# Reworking a nanobody against the YbgA family protein of Clostridium thailandense

The target is a YbgA family protein from Clostridium thailandense, possibly one domain of it: MIDKAERKRIEEEWAKYKYCIMERSYKFYKEISKSLSHSNISYEQFIGQINQFMSIKTDKSQILNTIYHVWGYFKKIASEEEKKQVLILINKYKNNQCSEREIKTLLYQYALKYNVTYLINSYYFNK

The starting binder is a nanobody, numbered sequentially along its chain: QVQLVETGGGLVQTGGSLRLSCKASGRTDDILIMGWFRQAPGKERDFVAKILSGLDITTYADSVKGRFTISRDNASNMVYLLMNNLKPEDTAVYYCAATEFGYTRNERPEQYDYWGQGTQVTVSS

Predicted starting complex, target first:
Amino acid sequence: MIDKAERKRIEEEWAKYKYCIMERSYKFYKEISKSLSHSNISYEQFIGQINQFMSIKTDKSQILNTIYHVWGYFKKIASEEEKKQVLILINKYKNNQCSEREIKTLLYQYALKYNVTYLINSYYFNK
Amino acid sequence: QVQLVETGGGLVQTGGSLRLSCKASGRTDDILIMGWFRQAPGKERDFVAKILSGLDITTYADSVKGRFTISRDNASNMVYLLMNNLKPEDTAVYYCAATEFGYTRNERPEQYDYWGQGTQVTVSS
Repeated sequence: MIDKAERKRIEEEWAKYKYCIMERSYKFYKEISKSLSHSNISYEQFIGQINQFMSIKTDKSQILNTIYHVWGYFKKIASEEEKKQVLILINKYKNNQCSEREIKTLLYQYALKYNVTYLINSYYFNK
Repeated sequence: QVQLVETGGGLVQTGGSLRLSCKASGRTDDILIMGWFRQAPGKERDFVAKILSGLDITTYADSVKGRFTISRDNASNMVYLLMNNLKPEDTAVYYCAATEFGYTRNERPEQYDYWGQGTQVTVSS
């Protein structure tokens, strides 16, 4: 059984990894999210799982799904011009005309502009 | 853990209009797509329309384009289907559906995680 401090540490670190895991597998994202509600894994076991899942190759459909979820943080605050810019990049990405990095760069700029701390602290935007 | 409840079905004459509503409740934070399917007697569930949350990307079946409009109220977790210029072939049970995964093209019922109980729409001549 793990104590409350270790559980809090796991939950805080999960918040930083969740979009990294989601763009690799939405299924694994859901499984980890569910298991953290129902089980007492140790921090070491948790990080071991994260490292294993981080080795999974991303693909275009998982990447797009994650972009749509991350956009949710901006849907009520972004301007129509900013929404249009994201849609342009998404369409280019679907047509192999820009990279995922270009979309992540734009989303990170919006996170900073709107002070969306959850996204600013996410490993999703790391290289 | 997501519940969907449809309202607004009924009997309407050819050329008439009807608005269906779907209320989503429960753990809705991860729902990306909500949509409508319909099932006529003896037929399979057919795609009608969907809307992607946040970006408001909409998709319609060819048979309803220009007549039906899907919309979403961000504040209330409500999705609407406004059906204009109704025809007898629109007669069906209409189902609200939702999914957490954002597909590029997805018009198949198997790709939706949550379903309402359905509401009957009958269009008389």

Both the structures and the binding outcomes described here come from computation, not from laboratory measurement.

## Phe101 in CDR3 and Gly54 in CDR2

Q: The binder's Phe101 sits in CDR3. What does p.Phe101Met do?

A: This candidate comes out behind the starting design in the prediction, so the start remains the current lead. Phe101 lies against target Tyr26, Ser61, Gln62 and Asn65, and the model does not settle where Met101 goes. Methionine is still hydrophobic but has no aromatic ring, which may be what this spot misses.

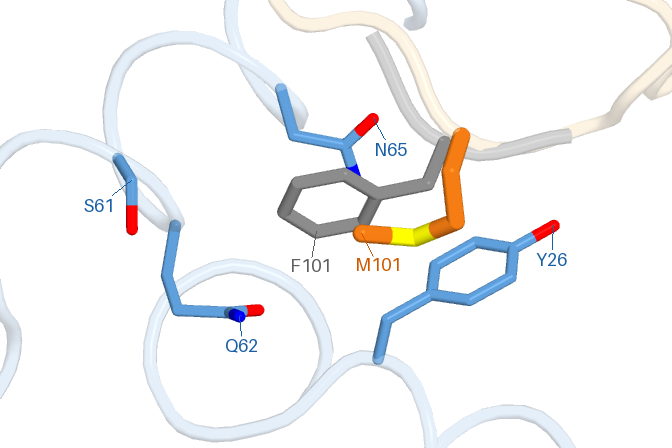
Close-up of p.Phe101Met, with the old side chain in gray, the new one in orange and target Tyr26, Ser61, Gln62 and Asn65 in blue. Throughout, dashed lines are the polar contacts of just the one model drawn; only those that persist from model to model count as bonds in the text.

Q: In CDR2, the binder's Gly54 has no side chain. How does p.Gly54Leu fare?

A: It ranks lower than the current lead and is set aside. Gly54 uses its backbone to hydrogen-bond with target Trp71, and the position of Leu54 is not reliably modelled. A likely reason is size: leucine brings a sizeable group to a place that had none.

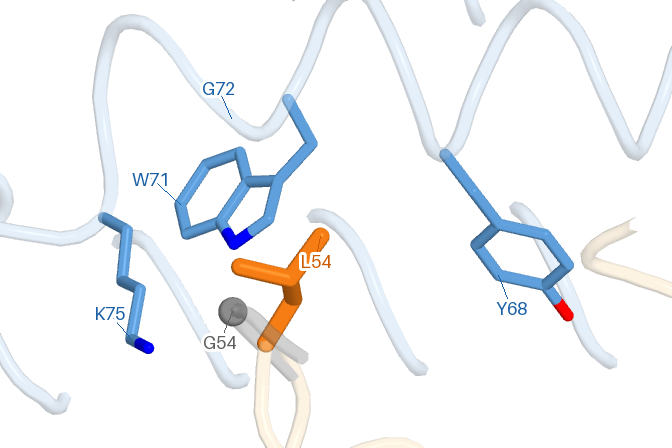
Close-up of p.Gly54Leu, with target Tyr68, Trp71, Gly72 and Lys75.

Q: What if both loops change at once, as p.Gly54Ile + p.Phe101Asp?

A: The pair is expected to be a much weaker binder than the current lead, which stays in place. In the lead, Gly54 offers its backbone bond to target Trp71 while Phe101 covers target Tyr26, Ser61, Gln62 and Asn65. Neither replacement has a dependable modelled position. Aspartate is small and charged, so it probably cannot stand in for an aromatic ring, but the pair does not show how much each change costs.

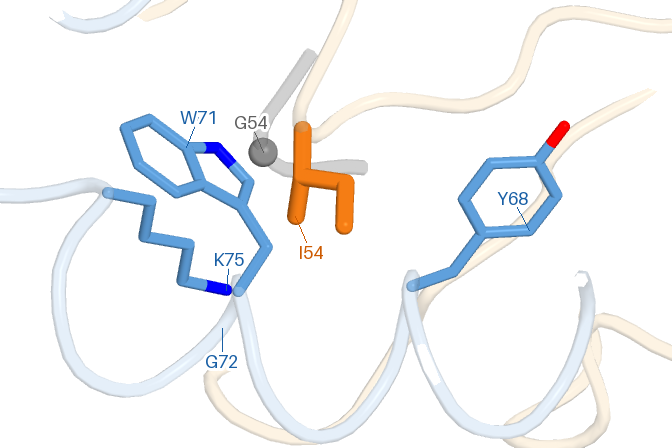
Close-up of p.Gly54Ile, with target Tyr68, Trp71, Gly72 and Lys75.

## The CDR1 loop

Q: The binder's Asp30 is in CDR1, at the margin of the interface. What follows from p.Asp30Asn?

A: This change is predicted to diminish binding, and the lead is unchanged. Asp30 only grazes target Tyr26, Tyr29 and His69, and Asn30 cannot be placed with confidence. Asparagine is close to aspartate in size but uncharged, so the lost negative charge may matter. Such light contacts do not prove it.

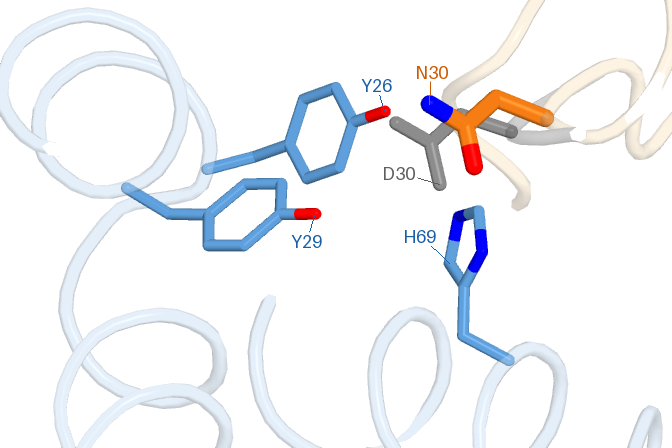
Close-up of p.Asp30Asn, with target Tyr26, Tyr29 and His69.

Q: Two positions along CDR1, the binder has Leu32. What does p.Leu32Met change?

A: It is predicted to boost binding, and the Met32 design becomes the current lead. Residue 32 itself keeps the same partners, target Tyr68 and His69. The visible difference is in CDR3, where the binder's Tyr103 now rests on target Ser61 and Leu64. Methionine is unbranched and more flexible than leucine, which may let the neighbouring parts settle differently.

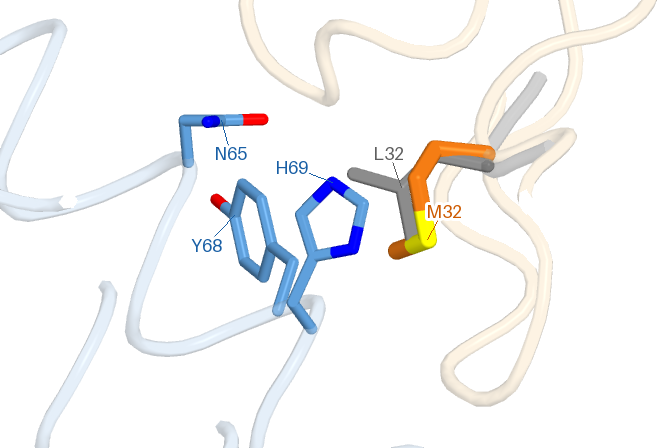
Close-up of p.Leu32Met, with target Asn65, Tyr68 and His69.

## CDR2 and CDR3 across the target's helices

Q: Next comes p.Asp56Val + p.Phe101Tyr, one change in CDR2 and one in CDR3. What is the result?

A: This candidate falls far behind the Met32 lead in the prediction and is dropped. Asp56 forms a salt bridge with target Lys83, which an uncharged valine cannot make. Phe101 covers target Tyr26, Ser61, Gln62 and Asn65; tyrosine keeps the ring but adds a polar hydroxyl. Neither new side chain is confidently placed, and the two effects cannot be separated.

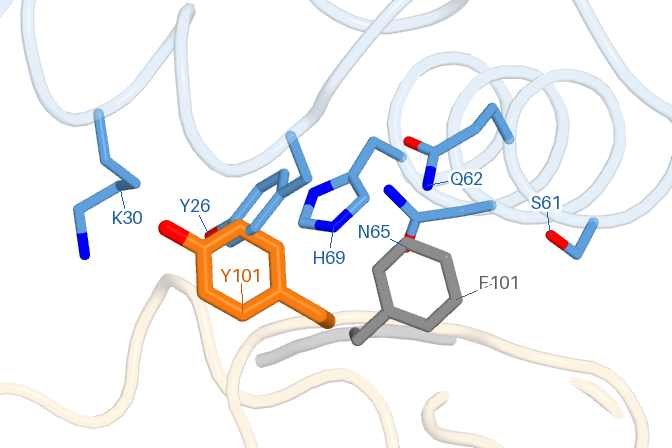
p.Phe101Tyr laid onto the earlier design's pose, with target Tyr26, Lys30, Ser61, Gln62, Asn65 and His69.

Q: The binder's Leu55 is in CDR2 and its Tyr103 in CDR3. How does p.Leu55Lys + p.Tyr103Leu do?

A: It is expected to reduce affinity sharply, so the lead holds. Leu55 nestles among target Tyr68, Trp71, Lys83 and Leu87, and Tyr103 touches target Ser61 and Leu64. The model gives no firm position for either replacement. Lysine would bring a positive charge close to target Lys83, a plausible source of trouble, though the change at Tyr103 may share the blame.

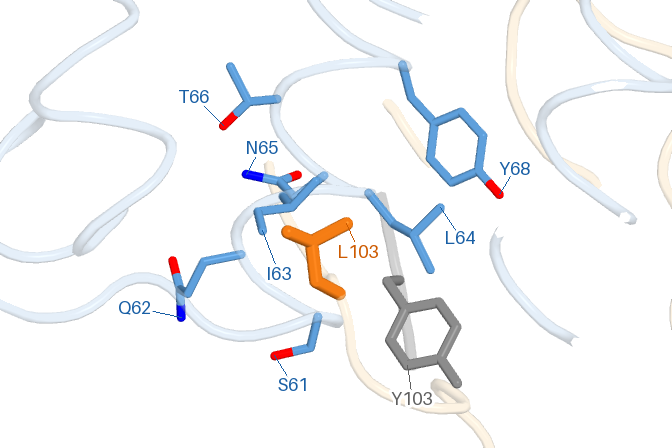
p.Tyr103Leu laid onto the earlier design's pose, with target Ser61, Gln62, Ile63, Leu64, Asn65, Thr66 and Tyr68.

Q: The binder's Thr104 follows Tyr103 in CDR3 but has no lasting contact with the target. What does p.Thr104Ile bring?

A: The candidate ranks higher, and Ile104 joins Met32 in the current lead. Ile104 has no lasting target contact either, so the contacts leave the gain unexplained. The change swaps a polar side chain for a hydrophobic one, and any benefit may be indirect.

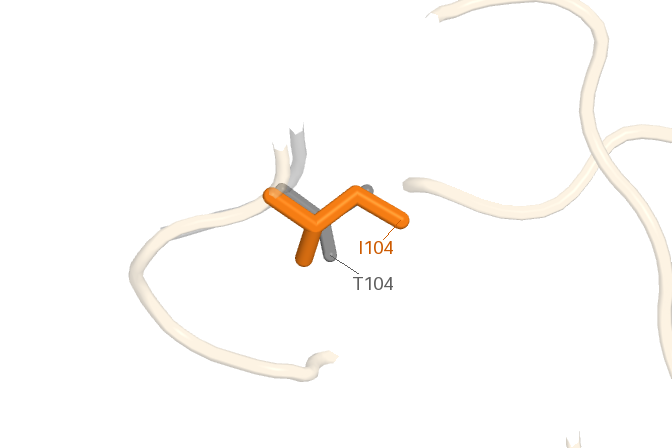
Close-up of p.Thr104Ile, with no target residue close enough to be drawn.

Q: Leu55 and Tyr103 change together again, this time as p.Leu55Glu + p.Tyr103Asn. Where does that lead?

A: It leads to a far weaker predicted binder, and the lead stays put. Leu55 still sits against target Tyr68, Trp71, Lys83 and Leu87, while Tyr103 reaches target Ser61, Leu64 and Tyr68. Both new residues are left without a trustworthy position. Glutamate has the opposite charge to target Lys83, yet the pair still does badly; perhaps a charged group suits the hydrophobic surroundings poorly. The share owed to asparagine is unknown.

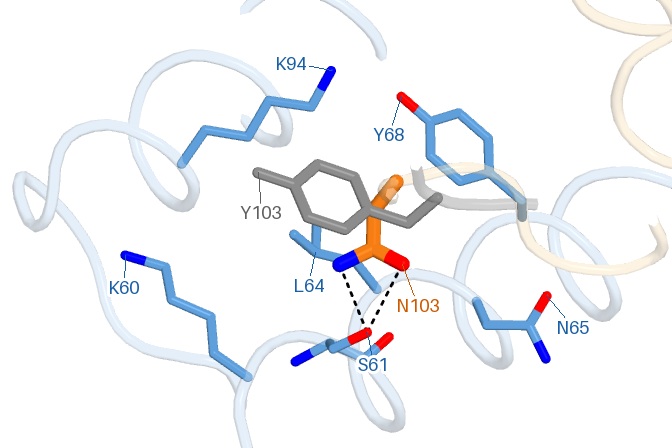
Close-up of p.Tyr103Asn, with target Lys60, Ser61, Leu64, Asn65, Tyr68 and Lys94.

Q: What happens with p.Met32Leu + p.Leu52Phe, which restores the original CDR1 residue and enlarges a CDR2 one?

A: Predicted binding drops a long way below the lead, which is retained. On the target, Leu32 still meets Tyr68 and His69, and Phe52 still meets Tyr68, as Leu52 did. The differences lie nearby: the binder's Ser53 gains a hydrogen bond to target Lys75, but Asp56 loses its salt bridge with target Lys83 and comes near target Glu80, a like charge. Leu55 also lets go of target Lys83. The bulkier phenylalanine may have shifted CDR2, but the pair cannot confirm that.

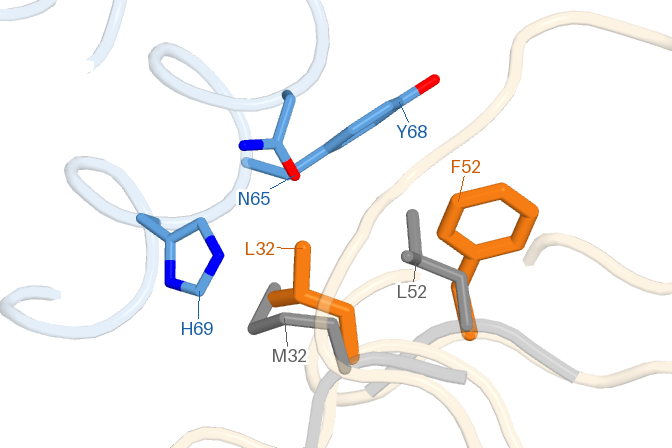
Close-up of p.Met32Leu + p.Leu52Phe, with target Asn65, Tyr68 and His69.

Q: In CDR3, the binder's Gly102 and Arg108 change as p.Gly102Phe + p.Arg108Glu. What is the outcome?

A: The candidate is expected to be a much weaker binder, and nothing is carried forward. Gly102 makes a backbone hydrogen bond to target Asn65, whereas Arg108 has no stable target contact. The modelled positions of Phe102 and Glu108 are both uncertain. A large ring in place of a glycine may crowd this spot, but reversing the charge at 108 could also contribute.

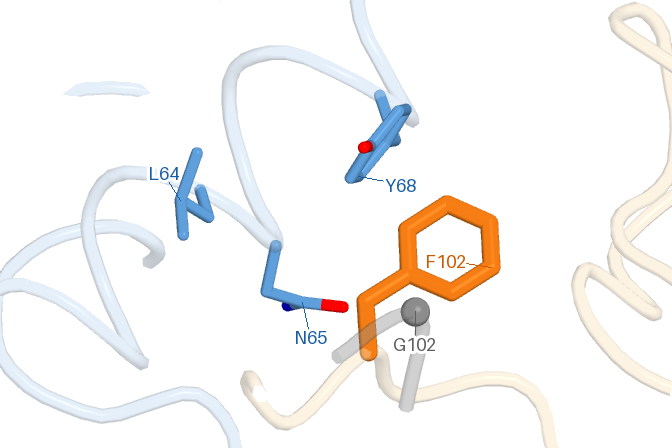
Close-up of p.Gly102Phe, with target Leu64, Asn65 and Tyr68.

Q: Back in CDR2, what does p.Gly54His do?

A: It comes out behind in the prediction, leaving the lead as it was. Here the new contacts are visible: His54 lies against target Gly72 and Lys75 and hydrogen-bonds to Lys75. The backbone bond from Gly54 to target Trp71, however, is no longer seen. Its loss, or the bulk of histidine, may outweigh what is gained.

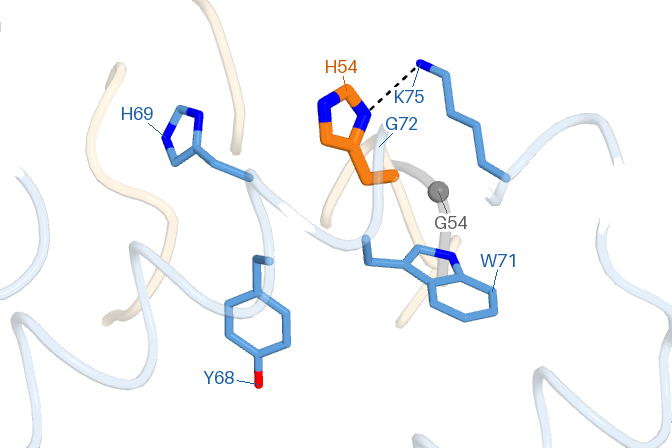
Close-up of p.Gly54His, with target Tyr68, His69, Trp71, Gly72 and Lys75.

Q: Two hydrophobic CDR2 residues are swapped for other hydrophobic ones in p.Leu52Ile + p.Leu55Trp. Is the surface that tolerant?

A: Not according to the prediction, which ranks this candidate far lower; the lead survives. Leu52 touches target Tyr68, and Leu55 contacts target Tyr68, Trp71, Lys83 and Leu87. Neither Ile52 nor Trp55 finds a well-defined place in the model. Tryptophan is much larger than leucine and may not fit, though isleucine's different shape could matter too.

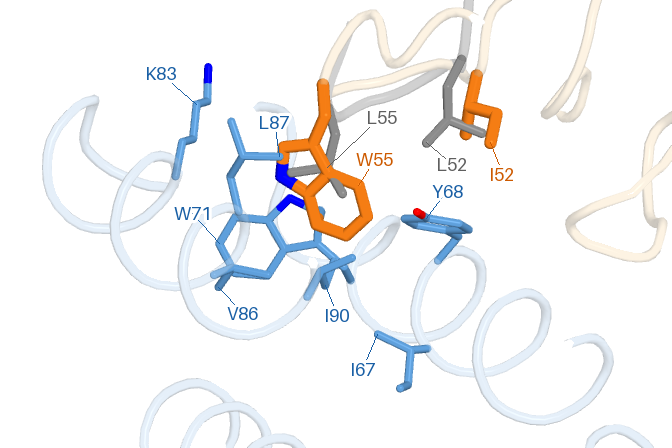
Close-up of p.Leu52Ile + p.Leu55Trp, with target Ile67, Tyr68, Trp71, Lys83, Val86, Leu87 and Ile90.

## Ser53 and its neighbours, and the loops beside them

Q: The binder's Ser53 sits next to Gly54 in CDR2. What does the small change p.Ser53Thr do on its own?

A: It is predicted to diminish binding greatly, and the lead keeps Ser53. Ser53 has only a glancing contact with target Lys75, and Thr53 has no lasting one. Threonine keeps the hydroxyl and adds a methyl group, so the contacts do not account for so large a fall.

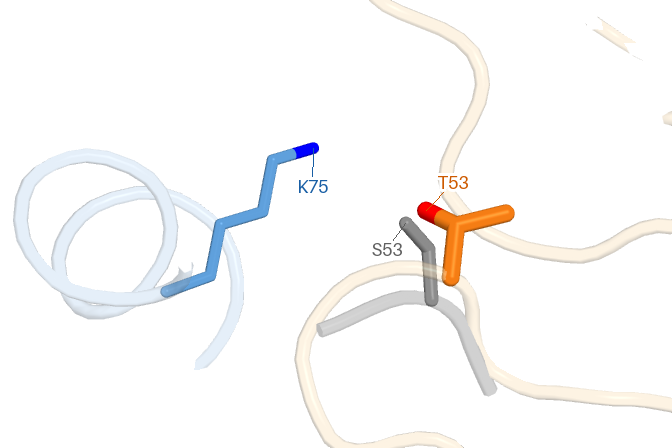
Close-up of p.Ser53Thr, with target Lys75.

Q: In CDR1, how does p.Met32Arg compare with the lead?

A: It is expected to reduce affinity by a large margin and is not kept. Met32 rests on target Tyr68 and His69, and Arg32 has no clear modelled position. Replacing a hydrophobic side chain with a long, positively charged one probably suits this contact badly.

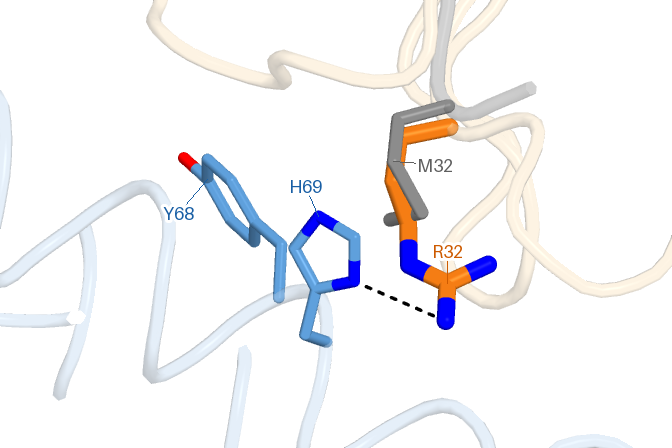
Close-up of p.Met32Arg, with target Tyr68 and His69.

Q: Now the two neighbours in CDR2 change together, as p.Ser53Thr + p.Gly54Val. What then?

A: This candidate is expected to enhance affinity, and both changes enter the current lead. Thr53 still has no lasting target contact. Val54 keeps the backbone hydrogen bond to target Trp71 and adds contacts with target Tyr68, Trp71, Gly72 and Lys75. Valine is hydrophobic and smaller than leucine or histidine, which may be why it fits. Since Thr53 alone does poorly, adding Val54 evidently helps in its company; Val54 without Thr53 is untested.

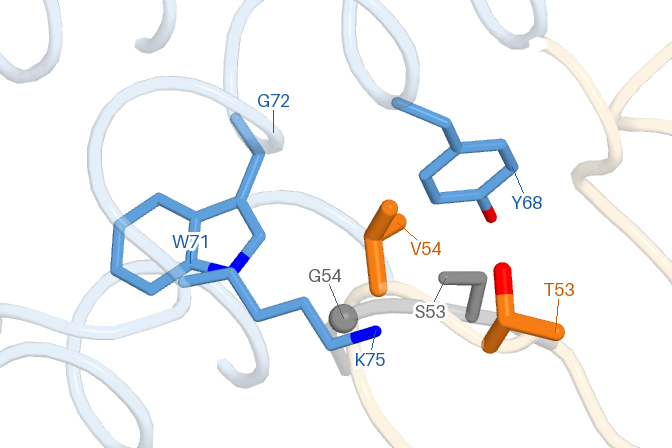
Close-up of p.Ser53Thr + p.Gly54Val, with target Tyr68, Trp71, Gly72 and Lys75.

Q: Aromatic residues enter CDR2 and CDR3 in p.Leu55Phe + p.Gly102Trp. Do they improve on the lead?

A: They do not: the pair ranks far lower, and the lead is untouched. Phe55 keeps all of Leu55's partners, target Tyr68, Trp71, Lys83 and Leu87, and adds Ile90. Trp102 keeps the backbone bond to target Asn65 and gains Leu64, Tyr68 and Lys94. Elsewhere, though, the binder's Asp56 loses its salt bridge with target Lys83, Val54 leaves target Gly72 and Tyr103 leaves target Ser61. The added bulk may disturb these neighbours, but the pair does not say which change is responsible.

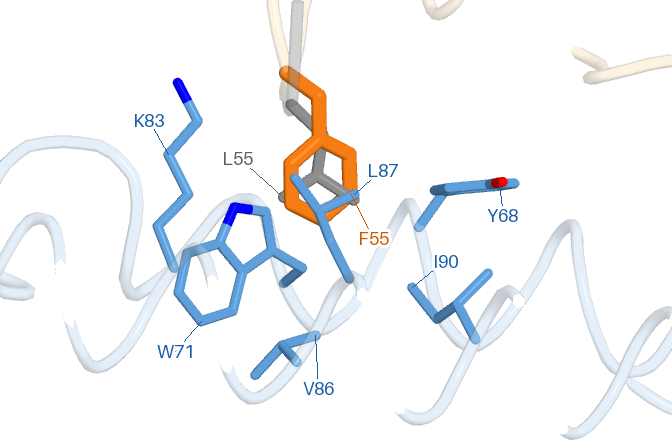
Close-up of p.Leu55Phe, with target Tyr68, Trp71, Lys83, Val86, Leu87 and Ile90.

Q: With Val54 in place, p.Met32Leu reverses the CDR1 change by itself. How does it rank?

A: It is expected to be a much weaker binder, so Met32 remains. Leu32 again touches target Tyr68 and His69, just as Met32 does. The binder's Asp30 gains a salt bridge with target Lys30, and Ile104 gains contact with target Lys60, yet Tyr103 loses target Ser61 and Leu64. Those are the contacts that appeared when Met32 first came in, so its benefit may run partly through Tyr103.

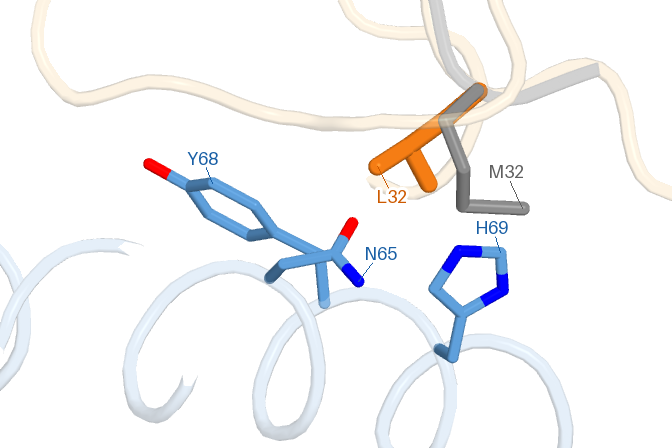
Close-up of p.Met32Leu, with target Asn65, Tyr68 and His69.

## The complete interface

The best design overall carries p.Leu32Met + p.Ser53Thr + p.Gly54Val + p.Thr104Ile and is predicted to bind far better than the start: QVQLVETGGGLVQTGGSLRLSCKASGRTDDIMIMGWFRQAPGKERDFVAKILTVLDITTYADSVKGRFTISRDNASNMVYLLMNNLKPEDTAVYYCAATEFGYIRNERPEQYDYWGQGTQVTVSS

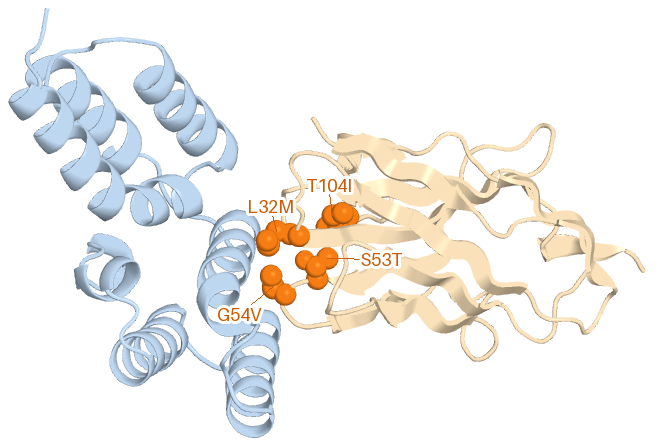
The whole final complex, with the target in pale blue, the binder in pale orange and the side chains that differ from the start as orange spheres.

## What this target wants from a binder

The predictions favor a hydrophobic CDR2 set against the target's helices. Position 55 keeps leucine, facing target Tyr68, Trp71, Lys83 and Leu87; charged and larger aromatic replacements all do badly, though always alongside a second change. Leu52, against target Tyr68, comes with the same caution. Position 54 favors a compact hydrophobic side chain that preserves the backbone bond to target Trp71: valine succeeds beside Thr53, while leucine and histidine each fall short alone. Thr53 is best avoided without Val54.

In CDR1, methionine at 32 is the clearest preference: leucine is predicted to be worse in a direct comparison, and arginine far worse. Asp30 is also better left alone.

In CDR3, position 101 favors phenylalanine against target Tyr26, Ser61, Gln62 and Asn65. Methionine falls behind by itself, and aspartate and tyrosine do so in pairs. Gly102 is best kept small, Tyr103 is best kept as tyrosine and Asp56 in CDR2 is best kept acidic to face target Lys83, although none of these was tested in isolation. Ile104 helps for reasons the contacts do not reveal. Glu100, which bonds with target Tyr26 and His69 and pairs with target Lys30, was never varied, so its importance is only suggested by its contacts.

The broader lesson is that extra contacts do not guarantee a better prediction. What the predictions favor is a modest side chain that fits without disturbing its neighbours.